An arginine near the tail of a cytochrome c from a Gemmatimonadaceae bacterium marked one end of the binding site, just past a strand whose backbone was available for pairing. The starting design was a 64-residue minibinder. All structures and binding outcomes here are computational predictions, and none has been measured in an experiment.

Target sequence: MRHDRSLLVTGLSLLVASAMACQSGMPAAEGTTAGSSGAMPPSAGPAVQAATMEQAGEYLTIVASCNDCHTQGWSEAKGKVAPADRFAGLNVGFRGEWGTVYGKNLRTVVQRQSEDHWVQVLTTADSGDGKPPMPWWNTALMSDRDLRAMYRYIKSLGPNPKGVPRNLKPGAEPTGPYVWVTPRTGS

Starting binder sequence: MSDDEKVSGAEVNEELNKIFDEWSKKYSSYSVEVHFPPDEKVSGGMVRWLYLFVIRLLLSFFLR

In silico complex, binder last:
């Protein structure tokens, strides 16, 4: 209790501020699409400007908060995780009416999945089989170029063989740690 | 506790779930609990991450 009170107070303040954070960029930045960057592919909508797709992707994975659930230890280290250890997945399950899901090892995902398939998953899972706590509605609103930039960054890191538990169907209890979200009844 | 100190999964379950029950009653139509194997050694850094993540989850996805 003694160390937890100090941590919890600090964490509460940060979480309130985070709940007010938005990734609402400019809804339409029509004037920014005029090929001012010769090195970056054109984009029909807003897109991060950087020297390379991989550099744009690194920035995007930070601001979109991909590491929070796909990089074990990210928040503990306050983002000071070496690139070799990023996106290797999370061993804590997220259990609810949907079953149990884990933050996948994206280093492995991008080795198996084409760039086009990556974009398809991130833009269609909200209306399909996407599960909490992944905010699929946010990735569905990102531009095609920005989604591809994230893929290219993660792929540039190479594979990482860390194992992540398999997703479980509703009703199955995980053998490892999990967070369990259930509706309140009678409240 | 320091990020390197370890506590049992049983202690984490008891302490964090008391806090999460209090919070979820106030702010959410959902209950949230953490479940660690009781004998698992859990670092203080993991406890801090879980606290921050679950509160963020409640505020972002399951706020009433």
């Amino acid at each position: 209790m003694r160390h937890d009170r100090s941590l919890l107070v600090t964490g509460l303040s940060l979480l309130v501020a985070s709940a007010m954070a938005c990734q609402s960029g400019m809804p339409a930045a029509e004037g920014t699409t005029a090929g001012s960057s010769g090195a970056m592919p054109p984009s029909a909508g807003p897109a991060v400007q950087a020297a390379t797709m991989e550099q744009a992707g690194e920035y995007l994975t930070i601001v979109a908060s991909c590491n929070d659930c796909h990089t074990q230890g990210w928040s503990e280290a306050k983002g000071k995780v070496a690139p070799a250890d990023r996106f290797a997945g999370l061993n804590v399950g997220f259990r609810g009416e949907w079953g149990t899901v884990y933050g996948k090892n994206l280093r492995t995902v991008v080795q198996r999945q084409s760039e086009d398939h990556w974009v398809q998953v991130l833009t269609t899972a909200d209306s399909g089989d996407g599960k909490p706590p992944m905010p699929w509605w946010n990735t569905a609103l990102m531009s095609d170029r920005d989604l591809r930039a994230m893929y290219r960054y993660i792929k540039s890191l190479g594979p990482n063989p860390k194992g992540v538990p398999r997703n479980l169907k509703p009703g199955a209890e995980p053998t490892g740690p999990y967070v369990w979200v259930t509706p309140r009844t009678g409240s | 506790m320091s990020d390197d100190e370890k506590v049992s999964g049983a202690e984490v379950n008891e302490e964090l779930n008391k806090i999460f029950d209090e919070w979820s009653k106030k702010y959410s139509s959902y209950s949230v609990e953490v479940h660690f194997p009781p004998d698992e050694k859990v670092s203080g850094g993991m406890v801090r991450w879980l606290y921050l993540f679950v509160i963020r989850l409640l505020l972002s996805f399951f706020l009433r």

That arginine, R184, was met by the binder's D21, S24, K25 and S29. The binder's strand paired with the target's Y178, W180 and T182, while its second helix lay across a largely hydrophobic surface including F94, P133 and W137, with the acidic D68 and E76 nearby. Each variant was built on the working design, the best so far, and compared with it.

The first variant made Y51W in the binder's second helix, where the tyrosine had no steady contact with the target. It ranked worse. The tryptophan packed against the target's L8, G11 and L12, a hydrophobic stretch outside the main site, and that extra contact evidently brought no benefit.

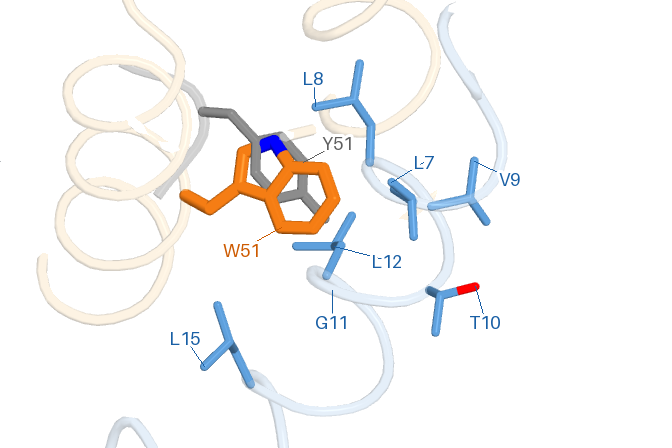
Y51W near the target's L8, G11 and L12, with the old side chain gray, the new one orange and target residues blue. The close-ups each come from a single predicted structure, whose polar contacts are dashed; a bond that most other predictions lack is treated as absent in the text.

Y51W came next with H35Y and F36Y. The binder's H35 had paired with the backbone of the target's Y178 and packed on Y178 and W180, while F36, in the following loop, rested on P177. This combination also ranked worse. Both tyrosines kept most of these contacts, but Y35 lost W180, and W51 made no steady contact. Since Y51W had been unfavorable alone, the tyrosines could not be blamed with any certainty.

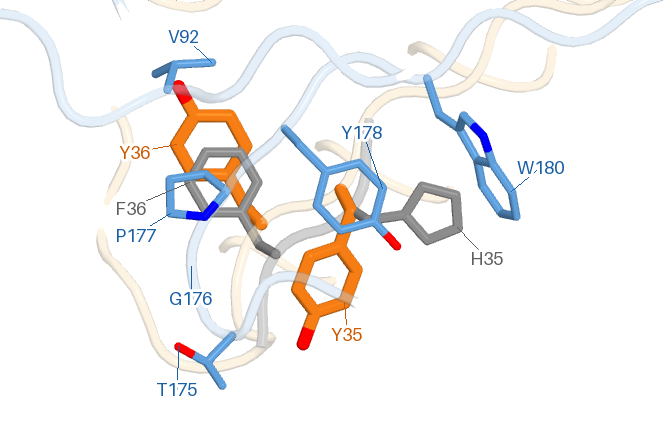
H35Y and F36Y beside the target's P177, Y178 and W180.

F62Y added a hydroxyl to a residue in the binder's tail that had packed on the target's W98 and V181. The ranking hardly moved. The pose shifted, and Y62 settled on P133 and W137 as the binder's F61 left them, so one aromatic ring seemed to stand in for another.

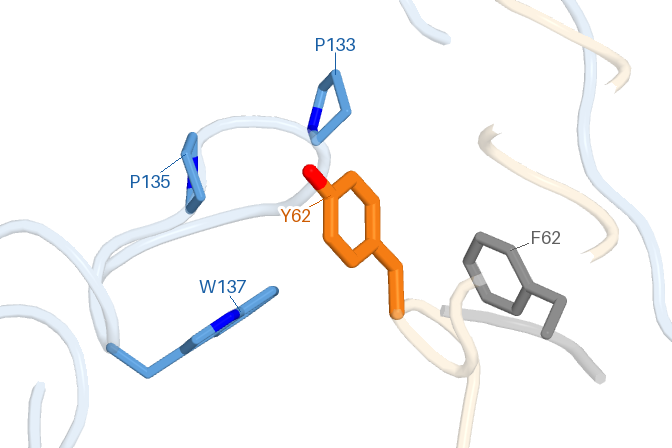
F62Y with the target's P133 and W137, the old binder overlaid on the new pose.

Another variant combined W49E, F62Y and L63F. The binder's W49, in the second helix, had touched the target's S75, F62 lay on W98 and V181, and L63 had no steady partner. It ranked about level with the working design. E49 still reached S75, while neither tail residue held a contact. In this pose the tryptophan and F62 apparently contributed little that could not be spared.

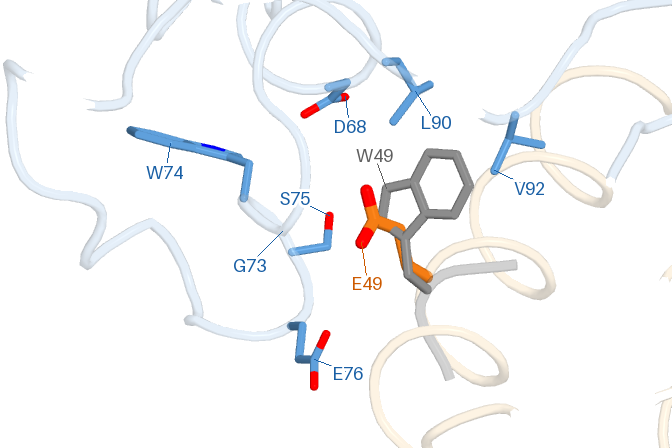
W49E near the target's G73, S75 and E76.

W49E was then joined by Y30E and R56K. Besides W49's contact with S75, these concerned the binder's strand residue Y30, lying along the target's V181, T182 and P183, and R56, salt-bridged to D68. The result ranked far worse. K56 kept the bridge, but E30 lost P183, and E49 hydrogen-bonded to the backbone of G73 while sitting close to the like-charged E76. The binder's F53 and F61 also let go of P133. Lost aromatic packing and charge repulsion were both plausible causes.

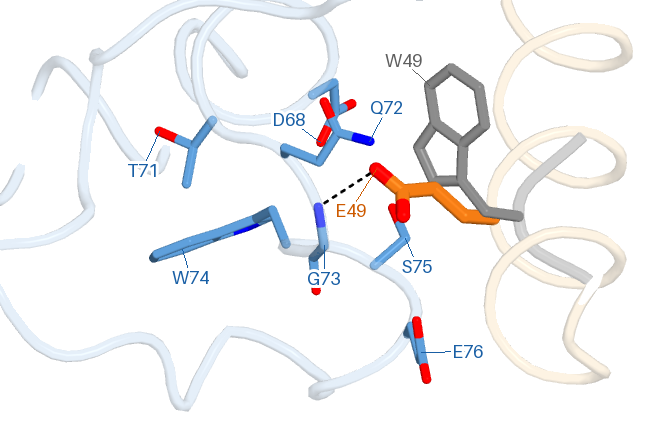
W49E among the target's Q72, G73 and E76.

E40M replaced a binder loop glutamate that only grazed the target's P177. This made no appreciable difference to the ranking. The methionine packed on the proline, and the binder's W49 picked up F94, but these additions were apparently too little to matter here.

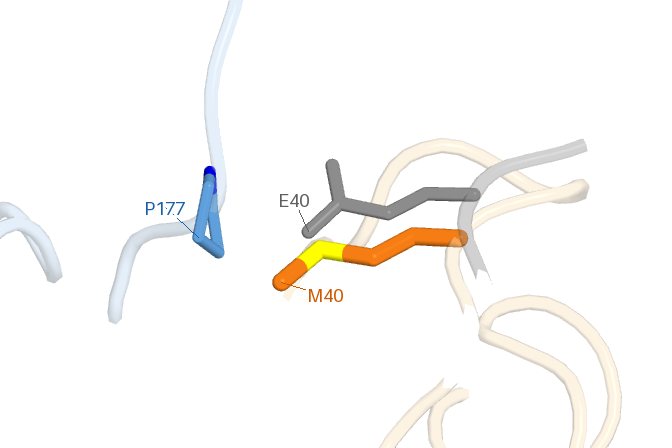
E40M next to the target's P177.

E15I, G45K and M46T were tried together. The binder's E15, in the first helix, had no steady target contact; in the second helix, G45 brushed E76, and M46 brushed Q72, E76 and V92. The variant ranked much the same. I15 and T46 made no lasting contact, while K45 packed on E76 and the binder's R48 formed a salt bridge with it. Positive charge suited that glutamate, but losses at S75 and P133 may have offset the gain.

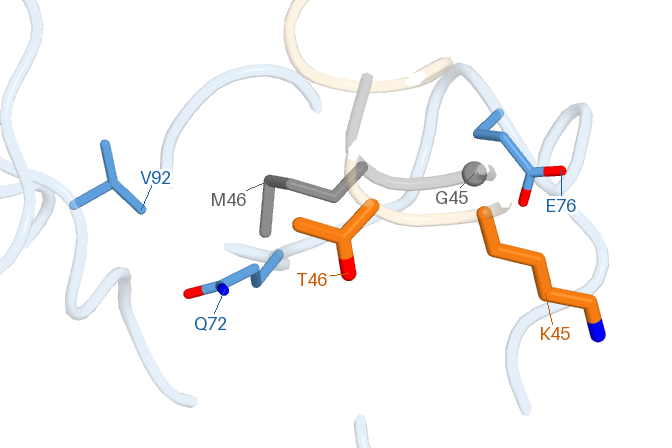
G45K and M46T near the target's Q72, E76 and V92.

The next changes were S29T, G45T and F61D. The binder's loop residue S29 shared a backbone hydrogen bond with the target's R184, G45 lay just within reach of E76, and F61 covered P133 and W137. Together they ranked worse. T29 kept the bond and T45 packed on E76, but D61 made no steady contact. Putting a carboxylate in place of a ring on a hydrophobic patch was the likeliest cost, although it was never tested alone.

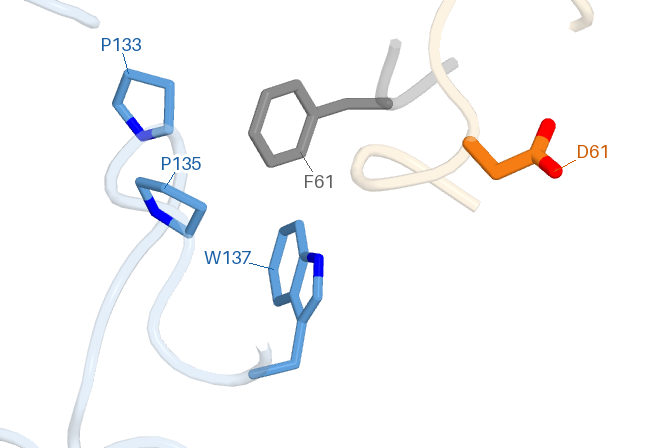
F61D by the target's P133 and W137.

M46E, on its own, altered the binder methionine that lightly touched Q72, E76 and V92. The ranking was essentially unchanged. E46 packed against the target's E76 despite their like charges, which suggested that this peripheral position could tolerate the mismatch.

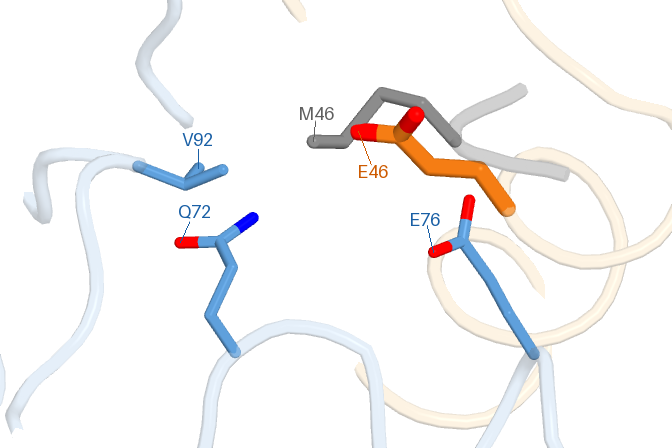
M46E with the target's Q72, E76 and V92.

S31N, H35V and G45K followed. In the binder's strand, S31 paired with the backbone of T182, and H35 paired with Y178 while packing on Y178 and W180; G45 scarcely reached E76. This variant ranked better and became the working design. N31 kept the pairing and added a hydrogen bond and packing with R184, which also gained bonds from the binder's backbone at S24 and S28, though it lost its salt bridge to D21. V35 held Y178, and K45 packed on E76. The new bonds around the arginine and valine's preference for strands may both have helped.

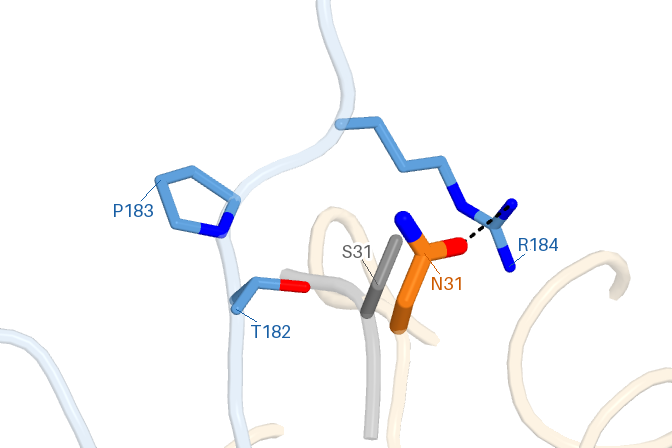
S31N beside the target's T182, P183 and R184.

On this new background E40M was tried again, the glutamate still making only glancing contact with the target's P177. This time it ranked better, and it was carried forward. M40 packed on the proline, and the binder's V35 gained W180. A nonpolar side chain suited the proline ring, but since the same contact had done little earlier, the benefit probably depended on the changes just adopted.

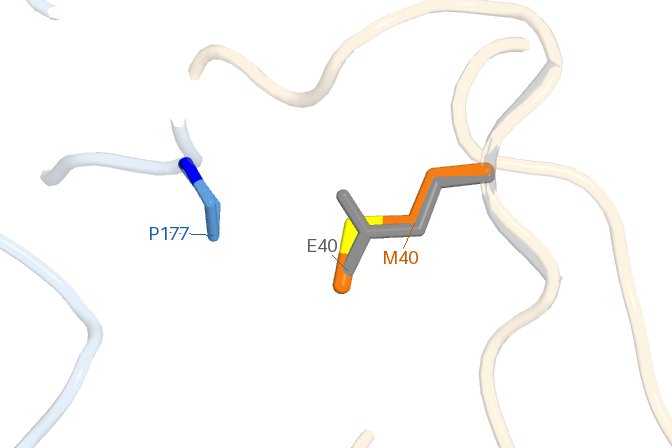
E40M at the target's P177, with the old binder overlaid on the new pose.

The following variant carried S29D, M46E and L50Q. The binder's S29 bonded through its backbone to R184, M46 skimmed Q72, N91 and V92, and L50, in the second helix, packed on V92. It ranked far below the working design. D29 kept the backbone bond, but E46 and Q50 were left with only faint contacts, and the binder's R48 lost its salt bridge to E76. M46E had been neutral on the starting design, so a polar residue facing V92 was a reasonable suspect, though no change was isolated here.

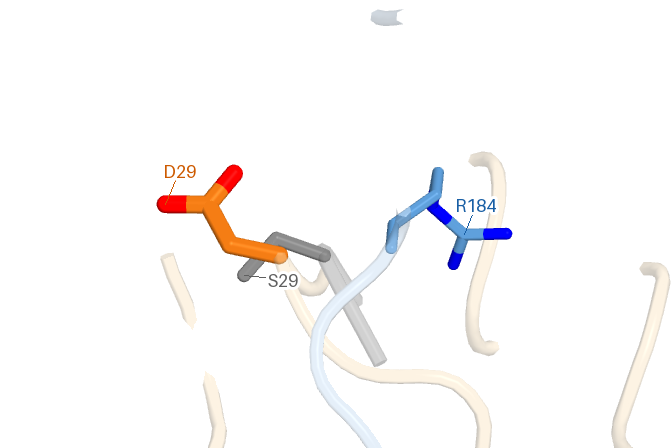
S29D alongside the target's R184.

D21K, S24E and V35L involved the binder's first helix and strand. D21 by now had no steady partner, the backbone of S24 bonded to the target's R184, and V35 paired with Y178 and packed on Y178 and W180. The set ranked far worse. No reliable pose emerged, so there were no contacts to explain the result.

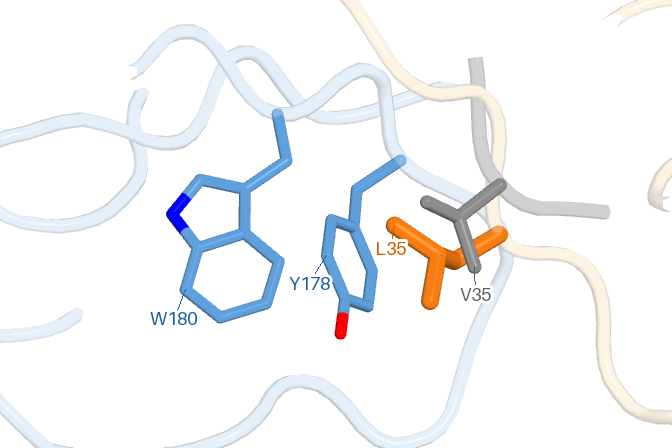
V35L with the target's Y178 and W180.

W49E was then made alone, at a point when the binder's tryptophan lay against the target's Q72, G73, E76, L90 and V92. It ranked far worse. E49 hydrogen-bonded to Q72 but gave up L90 and V92 and sat near the negative E76. The pose shifted, and contacts with V181, W180 and P133 disappeared. The tryptophan had been dispensable when it touched only S75, but in this more extensive seat it appeared to anchor the helix.

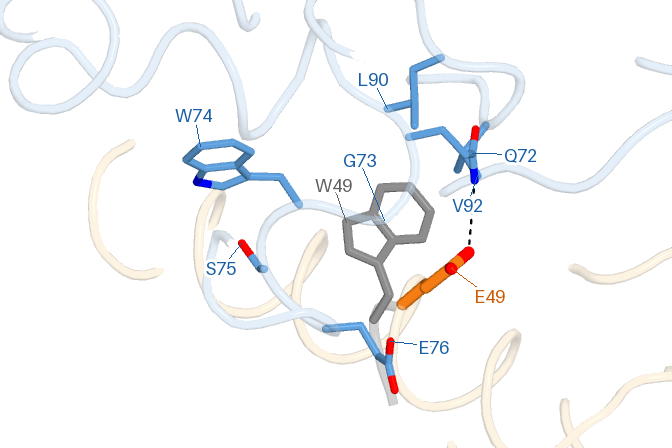
W49E amid the target's Q72, E76, L90 and V92.

V35H restored the original histidine in place of the binder valine that paired with Y178 and packed on Y178 and W180. The reversal ranked worse. H35 made the same contacts, but its neighbors V32 and E33 lost their packing on the target's V181 and W180. This isolated a contribution from the valine, whose branched side chain probably helped seat the whole strand.

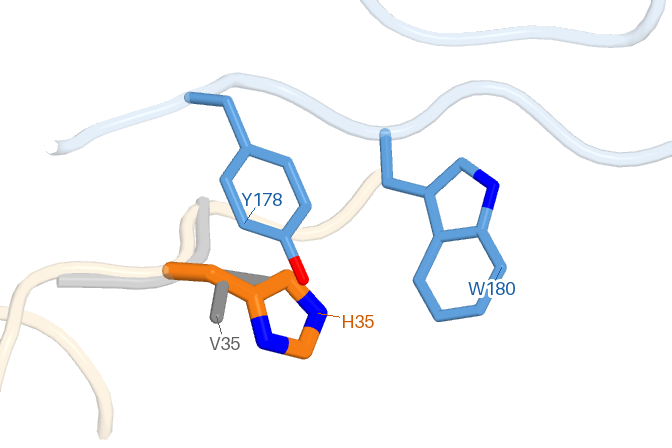
V35H against the target's Y178 and W180.

S24E, S29Q and L52K were introduced together. Both binder serines had bonded to R184 through their backbones, and L52, in the second helix, had packed on the target's S75 and E76. This variant ranked far worse, and it could not be placed on the target with confidence. Both variants that lacked a reliable pose contained S24E, which cast suspicion on that change without establishing its role.

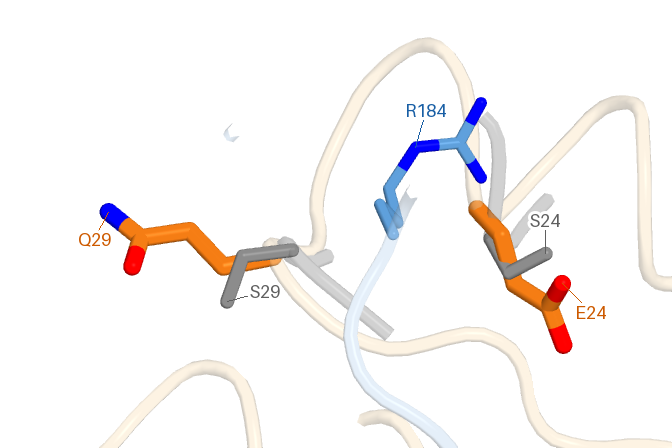
S24E and S29Q near the target's R184.

The best design overall carried S31N, H35V, E40M and G45K. It ranked better than the starting design, and its interface was predicted with confidence.

Final binder sequence: MSDDEKVSGAEVNEELNKIFDEWSKKYSSYNVEVVFPPDMKVSGKMVRWLYLFVIRLLLSFFLR

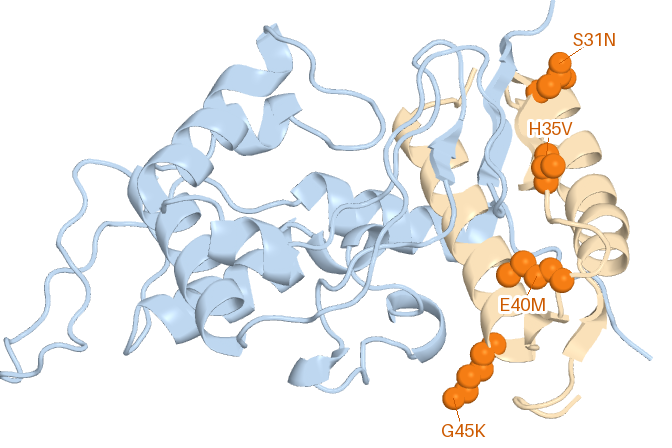
The whole final complex, with the target pale blue, the binder pale orange and the side chains that differ from the start shown as orange spheres.

For this target, the predictions favored a binder strand paired with Y178, W180 and T182, with valine at binder position 35 and a nonpolar methionine at 40 against P177. The best design also surrounded the target's R184 with backbone hydrogen bonds and an asparagine at 31, and kept an aromatic residue at 30 along V181 to P183. On the second helix, the clearest preference was for tryptophan at 49, reaching L90 and V92. The case for hydrophobic residues at 50 and 61, facing V92 and the P133 and W137 patch, rested on combined changes. Basic residues at binder positions 45, 48 and 56 complemented the target's E76 and D68, though their individual worth was not established.

The predictions argued against glutamate at 49 once that position was well packed, tryptophan at 51 and a return to histidine at 35. Less certainly, they discouraged glutamate at 24 and polar or acidic replacements at 30, 50 and 61. A change's value could depend on the rest of the binder, so one that was neutral early deserved another look after the interface had altered.